User: The target is a thioesterase domain-containing protein from Alphaproteobacteria.

Target sequence: MSAPRTAIGQAMELPPYAEWLGCSIDWVDDTPQLVMPFGEHVMGWPGLLQGGAIAGLLEVAGIAALTHRLAGEGTARIKPVTITTNYLRTGRDRHPTRAVGVILRLGQRTANVEAVAWQEDRDQPIATARLNYRILRG

Starting nanobody, numbered sequentially along the chain: EVQLVESGGGLVQAGGSLRLSCVASGIINDNREMAWYRQPPGNERDWVATIWKDYIYYADSVKGRFTVSRDNAKNTLYLQMNSLEPEDTATYYCWDGYRKIWGQGTLVTVSS

Structure prediction before any mutation:
């Protein structure tokens, strides 16, 4: 799989867990959309996504959104503080799972992000998360 | 403004084969999730198969009989349907998951 890219075409560094999930980035309207294939590596019950994989995907999506937003603002490190996950629908072995982070608030030292995961229809999400980050600016 | 146009449907005897094509008016590539769905007469749309990169997923009812593929140079998605059964009678739709658009559909009728 090719390396993820920022809006300016440079490779985006994602946490190593993204590689375990098999994630890649699909750029939609200059927004990084995470895409996770379905396979045995993320399966819970037969044909169903494991909740931990969904939660991990949402976290990666939040990090990707914030990393992308901060790319033009010098060196910054992003540290997760809290993650609250809401499971809404069962994920199935029919589609890859997609996720995006939506920045709700970006301050000098903190950020609040909502992440959404879906398979077929973003208006029918399988899960959402609220993520709070600390931003360390160098 | 990308459109999807399915073709290749028709009347076929049970046990027969058909190959459906879906031609996109815009570029498709391996990163573009695409799928086939079908709508039997009087019923809701059913998922048939999905292709994304090297990942291909099939509904249990068509595994081993149907094969999805694509030719990116021709902007075309294919569905090879073998060992057709009367229960496969439906209008078949191509779906572009990236653009969230549907084709017009092509009717497949499988006679017993």
């Amino acid at each position: 799989m090719s390396a993820p890219r920022t809006a300016i075409g440079q490779a985006m560094e994602l946490p190593p867990y993204a590689e375990w999930l098999g994630c890649s980035i699909d750029w939609v309207d200059d927004t990084p959309q995470l895409v996770m294939p379905f396979g045995e590596h993320v399966m819970g019950w037969p044909g169903l996504l494991q909740g931990g994989a969904i939660a991990g995907l949402l976290e990666v999506a939040g990090i990707a959104a914030l990393t992308h937003r901060l790319a033009g603002e010098g060196t910054a490190r992003i540290k997760p503080v809290t993650i609250t996950t809401n499971y809404l629908r069962t994920g199935r072995d029919r589609h890859p799972t997609r996720a995006v982070g939506v920045i709700l608030r970006l301050g000098q030292r903190t950020a609040n992000v909502e992440a959404v995961a879906w398979q077929e229809d973003r208006d029918q999400p399988i899960a959402t998360a609220r993520l709070n980050y600390r931003i360390l600016r160098g | 403004e990308v459109q999807l146009v399915e073709s290749g449907g028709g009347l076929v005897q049970a046990g027969g084969s058909l190959r459906l094509s879906c031609v996109a008016s815009g570029i498709i590539n391996d990163n573009r999730e695409m799928a086939w769905y079908r709508q039997p007469p009087g019923n809701e749309r059913d998922w048939v198969a999905t292709i994304w990169k090297d990942y291909i997923y099939y509904a249990d009812s068509v595994k081993g009989r149907f094969t999805v593929s694509r030719d990116n140079a021709k902007n075309t998605l294919y569905l090879q349907m073998n060992s057709l059964e009367p229960e496969d009678t439906a209008t078949y739709y191509c779906w572009d998951g990236y653009r969230k658009i549907w084709g017009q559909g092509t009717l497949v009728t499988v006679s017993s």

Model: Every structure and outcome here is a computed prediction, with no laboratory measurement behind it.

User: The parent in each trial is the best design so far. Would Y55S, in CDR2, bind less well than the starting parent?

Model: Yes, it is predicted to bind far less well. The binder's Y55 rests against the target's P37, and with serine there the complex has no reliable pose. Aromatic rings stack well on proline, and serine is probably too small and polar to replace that contact.

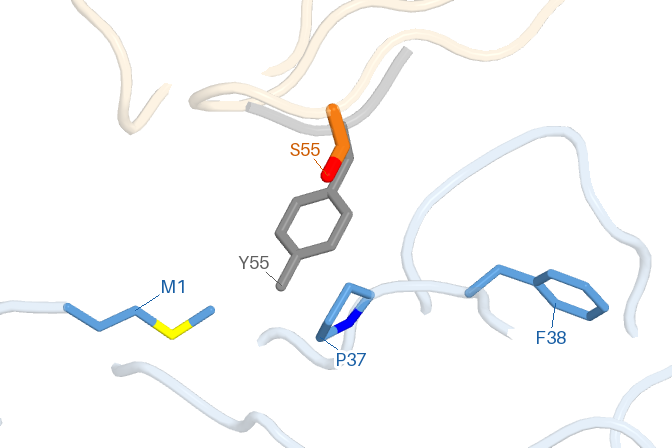
Y55S is laid onto the parent's pose near target P37 and F38, with the old side chain gray, the new one orange and target residues blue. The close-ups each come from a single predicted structure, whose polar contacts are dashed; the text goes by what most predictions agree on, which may be fewer bonds.

User: Does E33V, in CDR1, bind more tightly or more loosely than the parent?

Model: Much more loosely, by prediction. The binder's E33 forms a salt bridge with target R98, hydrogen-bonds to H95 and lies against P96. Valine can make neither polar interaction, which may be why no dependable binding arrangement emerges.

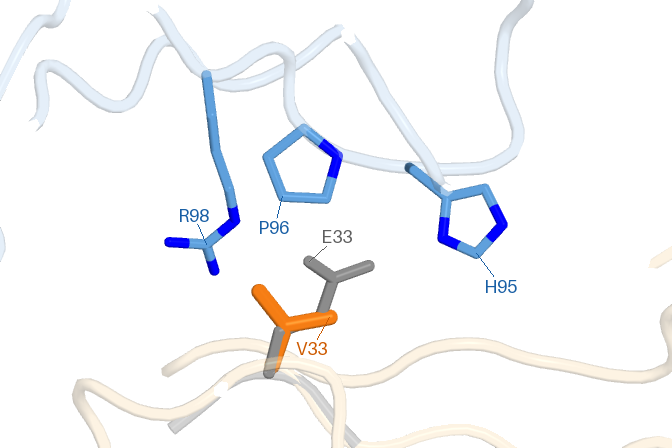
E33V is overlaid on the parent's pose beside target H95, P96 and R98.

User: Should W52Q, in CDR2, go into affinity maturation?

Model: No, it is predicted to undermine binding severely. The binder's W52 covers a nonpolar patch formed by target V35, P37 and P96. With glutamine the binder's placement becomes uncertain, plausibly because a flexible, polar side chain covers that patch poorly.

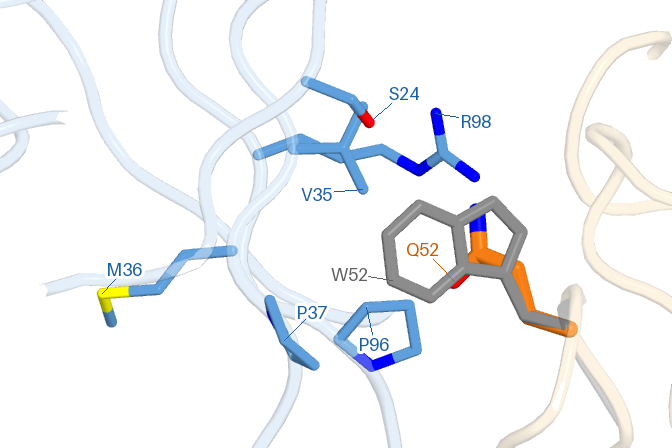
W52Q is placed on the parent's pose among target S24, V35, P37 and P96.

User: Is K100D, in CDR3, a stronger binder than the parent or a weaker one?

Model: Neither; predicted binding is about the same, and the parent stays. The binder's K100 only grazes target W118 and E120, and aspartate makes no lasting contact. Reversing the charge seems to matter little when neither side chain is really engaged.

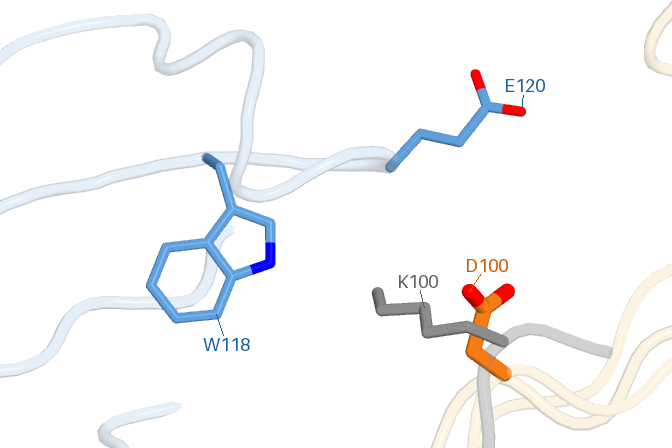
K100D is shown with target W118 and E120.

User: How would Y98L, in CDR3, change engagement with the target?

Model: It greatly weakens predicted engagement. The binder's Y98 leans on target V28, whereas the leucine variant has no trustworthy pose. Leucine is normally a reasonable partner for valine, so that contact alone does not explain the loss. Its shorter reach or lack of a polar tip may matter.

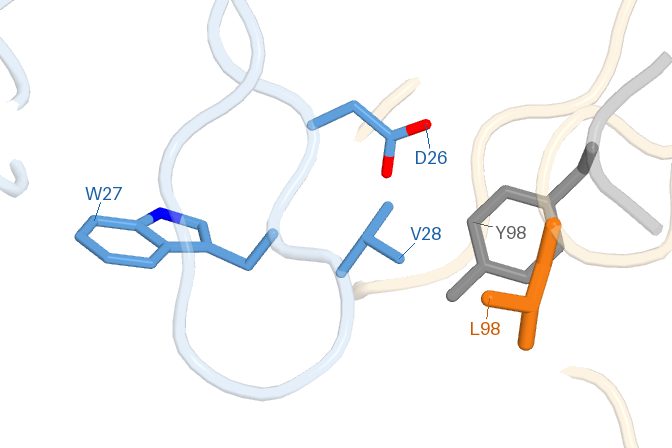
Y98L appears beside target D26, W27 and V28.

User: How does E33D look for binding?

Model: Poor; predicted binding deteriorates sharply, and the pose is left unresolved. Aspartate keeps the charge of the binder's E33 but is one carbon shorter. Together with the valine result, this suggests that the acid must extend far enough to meet target H95 and R98.

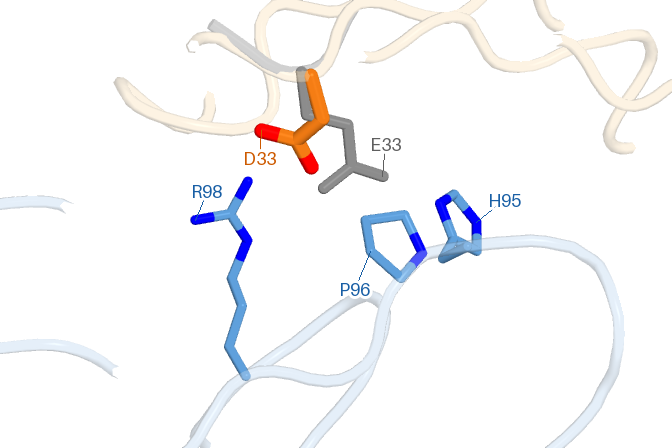
E33D is superimposed on the parent's pose near target H95, P96 and R98.

User: Would W52Y bind less well than the parent?

Model: No, it is predicted to bind better, and it becomes the new parent. Tyrosine retains tryptophan's packing against target V35, P37 and P96 and adds a hydrogen bond to S24. The gain could come from that bond or from a better fit of the smaller ring, and this trial cannot separate the two.

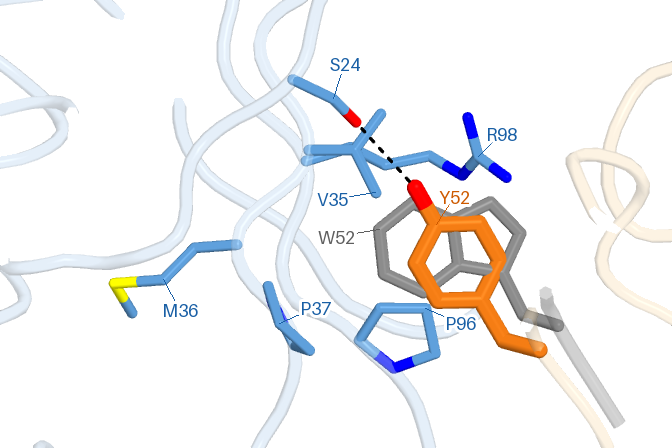
W52Y is shown among target S24, V35, P37 and P96.

User: Is binding tighter or looser with Y55V?

Model: Far looser in the prediction, with no well-defined pose. Unlike serine, valine is nonpolar, yet it also fails to stand in for the binder's Y55 against target P37. The position appears to need reach or a flat ring as well as hydrophobicity.

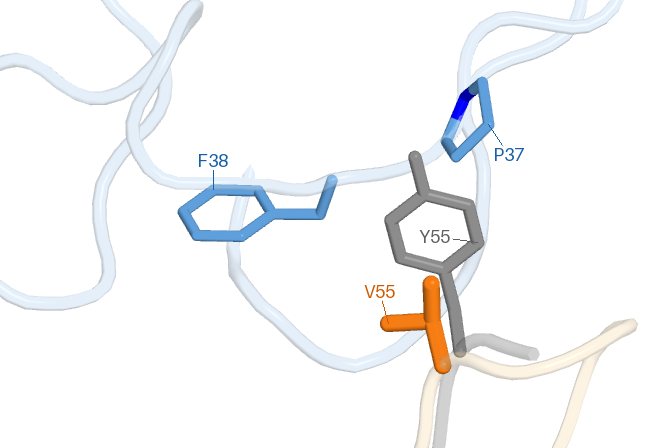
Y55V appears next to target P37 and F38.

User: Does Y98R belong in the affinity-maturation round?

Model: Yes, it is predicted to boost binding, so it joins Y52 in the parent. Like tyrosine, the binder's new R98 lies against target V28. It also packs against D26, forms a salt bridge with it and hydrogen-bonds to the backbone of W27. Arginine probably suits this strand because its long stem supplies nonpolar contact while its charged tip reaches partners that leucine cannot bond with.

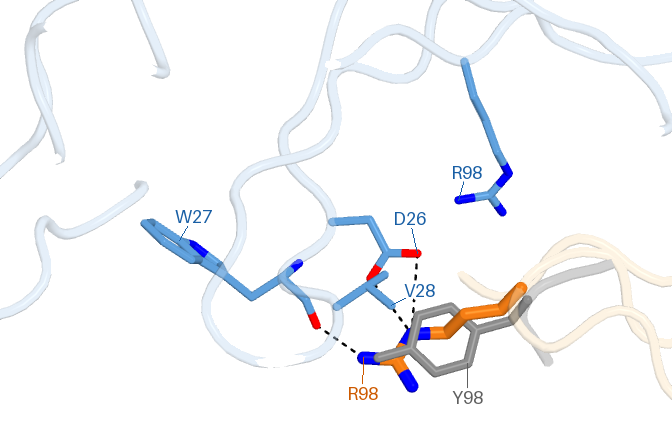
Y98R is shown against target D26, W27 and V28.

User: Which better describes Y57S, in CDR2: a stronger binder or a weaker one?

Model: A much weaker one, as modelled. The binder's Y57 hydrogen-bonds to the backbone of target F38 and nestles against F38, D93, R94 and H95, bridging two loops. Serine keeps a hydroxyl but presumably cannot span that space, and the variant finds no convincing pose.

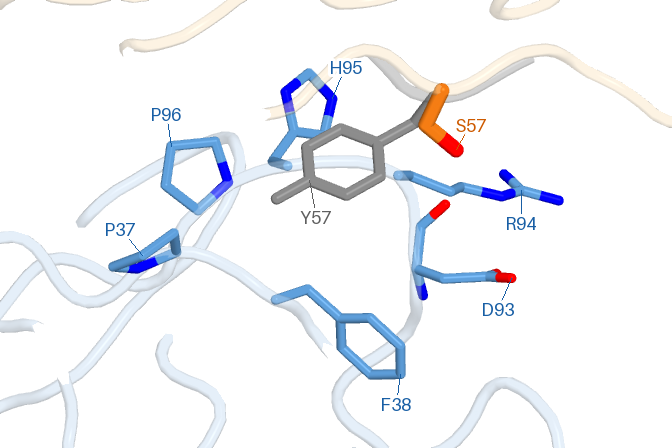
Y57S is laid onto the parent's pose near target F38, D93, R94 and H95.

User: What would T50D, also in CDR2, do to engagement?

Model: It is predicted to weaken engagement greatly, leaving the binding arrangement uncertain. The binder's T50 hydrogen-bonds to the backbone of target R94. An acid near an arginine may sound attractive, but the existing bond is to the main chain. Aspartate cannot donate a hydrogen bond as threonine can, and its charge may be costly to bury.

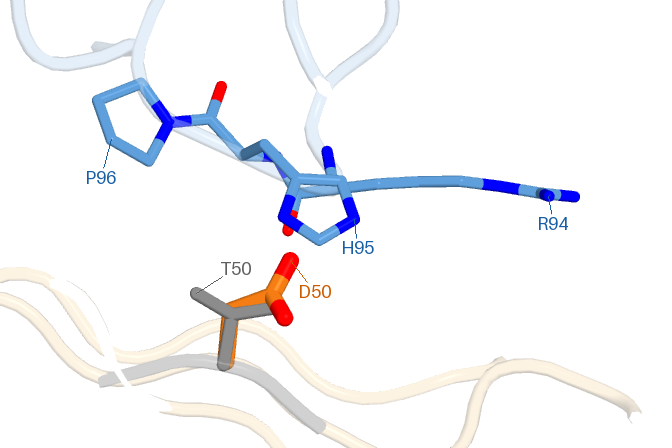
T50D is overlaid on the parent's pose beside target R94, H95 and P96.

User: How does Y57D look?

Model: Poor, with a large drop in predicted binding and no credible pose. Aspartate removes the binder's ring from between target F38 and the D93 to H95 loop. Repulsion from D93 might contribute, but neutral serine also fares badly, so the missing tyrosine is the simpler explanation.

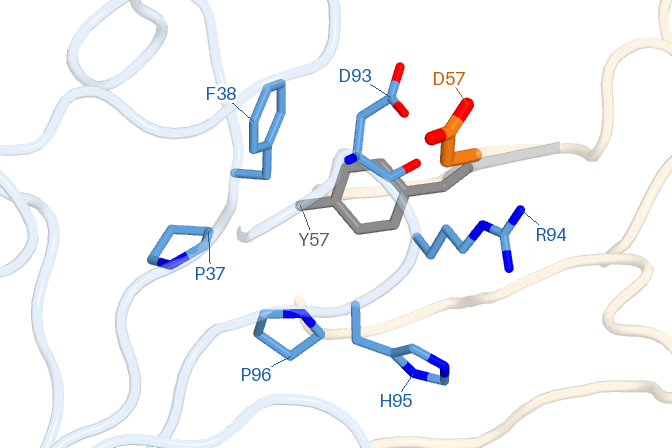
Y57D is placed on the parent's pose among target F38, D93, R94 and H95.

User: Would Y52F bind less well than the parent?

Model: No, it is predicted to bind about as well, and the parent keeps Y52. Both rings sit against target V35, P37 and P96, and in this parent the tyrosine no longer shows its hydrogen bond to S24. The hydroxyl therefore seems dispensable, which makes ring fit the likelier reason for the earlier gain over tryptophan.

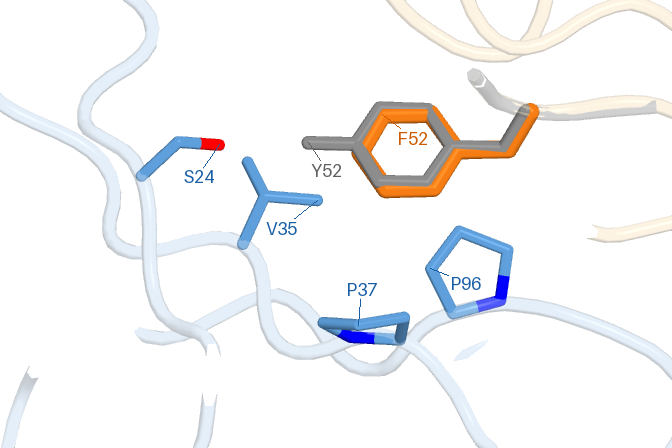
Y52F is shown with target S24, V35, P37 and P96.

User: Does K100Q bind more tightly or more loosely?

Model: More tightly, by prediction, and it is carried forward alongside Y52 and R98. In the parent going into this trial, the binder's K100 forms a salt bridge with target D121. Glutamine trades that for a hydrogen bond and packing with D121, plus a hydrogen bond to the backbone of R122. Its amide can both donate and accept, which may suit this loop better than either lysine's charge or the shorter aspartate tried earlier.

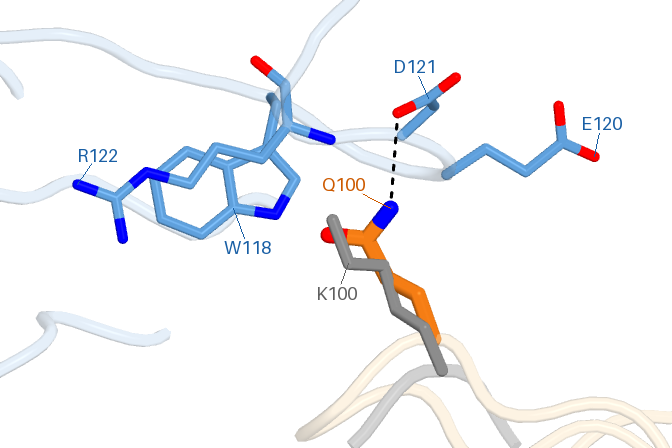
K100Q appears beside target W118, E120, D121 and R122.

User: Should Y57G go into affinity maturation?

Model: No, it is expected to undermine binding heavily, and no stable placement is found. Glycine leaves nothing to fill the space that the binder's Y57 occupies between target F38, D93, R94 and H95. It may also loosen CDR2, though the serine and aspartate results already point to loss of the tyrosine side chain.

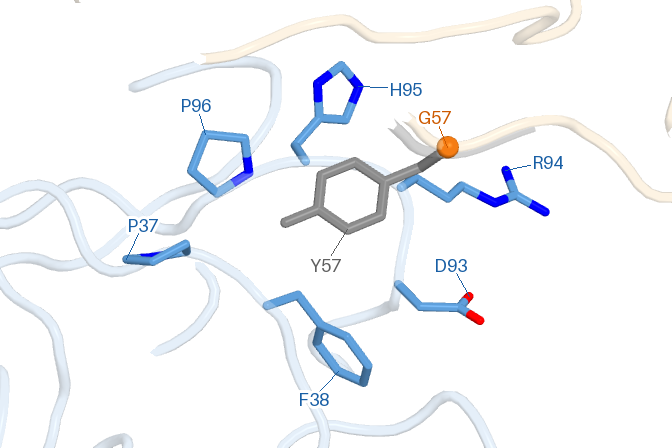
Y57G is superimposed on the parent's pose near target F38, D93, R94 and H95.

User: Is Y55L a stronger or a weaker binder than the parent?

Model: A weaker one in the prediction, though the drop is smaller than with serine or valine. Where the binder's Y55 packs against target P37, leucine only brushes P37 and F38. Elsewhere, binder Y52 regains its hydrogen bond to target S24 and the backbone of binder G97 gains one to target R98, while binder Q100 loses its bond to D121. Leucine's extra reach may preserve a pose without matching the ring's fit on proline.

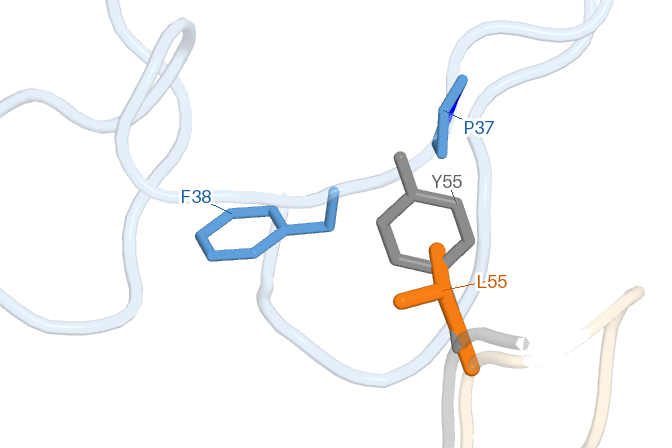
Y55L is shown next to target P37 and F38.

User: How would T50E change engagement?

Model: It sharply weakens predicted engagement, and the pose becomes unreliable. In this parent, the binder's T50 touches target H95 as well as bonding to the R94 backbone. Lengthening the acid does not rescue the aspartate result, which suggests that this spot prefers a compact, neutral side chain.

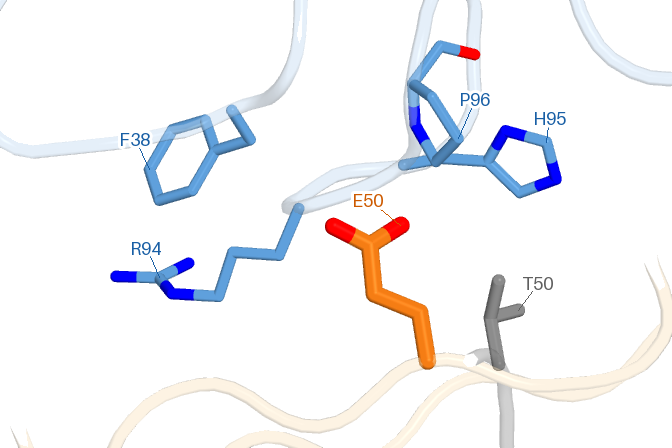
T50E appears among target F38, R94, H95 and P96.

User: Which design is best overall?

Model: The one carrying W52Y, Y98R and K100Q. It is predicted to bind far better than the starting nanobody, and its interface is modelled with confidence.

Final sequence: EVQLVESGGGLVQAGGSLRLSCVASGIINDNREMAWYRQPPGNERDWVATIYKDYIYYADSVKGRFTVSRDNAKNTLYLQMNSLEPEDTATYYCWDGRRQIWGQGTLVTVSS

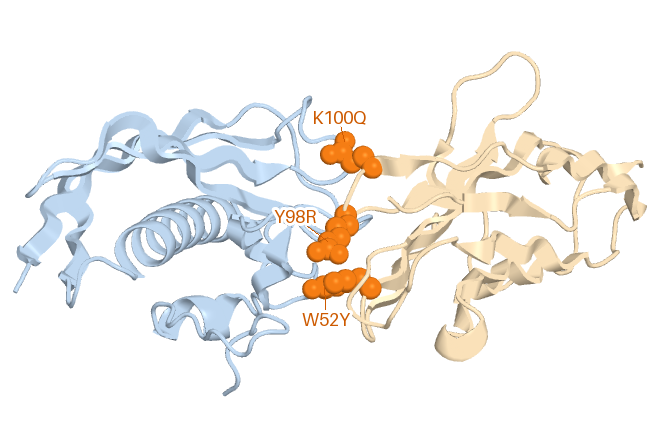
The whole final complex is shown with the target pale blue, the binder pale orange and the side chains that differ from the start as orange spheres.

User: What does this target want from a binder?

Model: The predictions favor aromatic rings from CDR2 over the target's proline-bearing loops. Binder position 52 does best with tyrosine or phenylalanine against V35, P37 and P96. Tyrosine is favored at 55 against P37, and at 57 between F38 and the D93 to H95 loop.

They also favor polar side chains of the right length. These are glutamate at binder position 33 for target H95 and R98, threonine at 50 for the R94 backbone, arginine at 98 for D26 and V28, and glutamine at 100 for D121 and the R122 backbone.

Other binder residues contribute contacts in the final model, but their preferences are untested. Y37 and W95 meet target H95 and E120, W47 rests on R94, K53 hydrogen-bonds to S24, and R99 forms a salt bridge with D29.

The predictions argue against small or aliphatic replacements at binder position 55, small residues at 57, glutamine at 52, leucine at 98, acids at 50, and shortening the glutamate at 33 even when its charge is kept.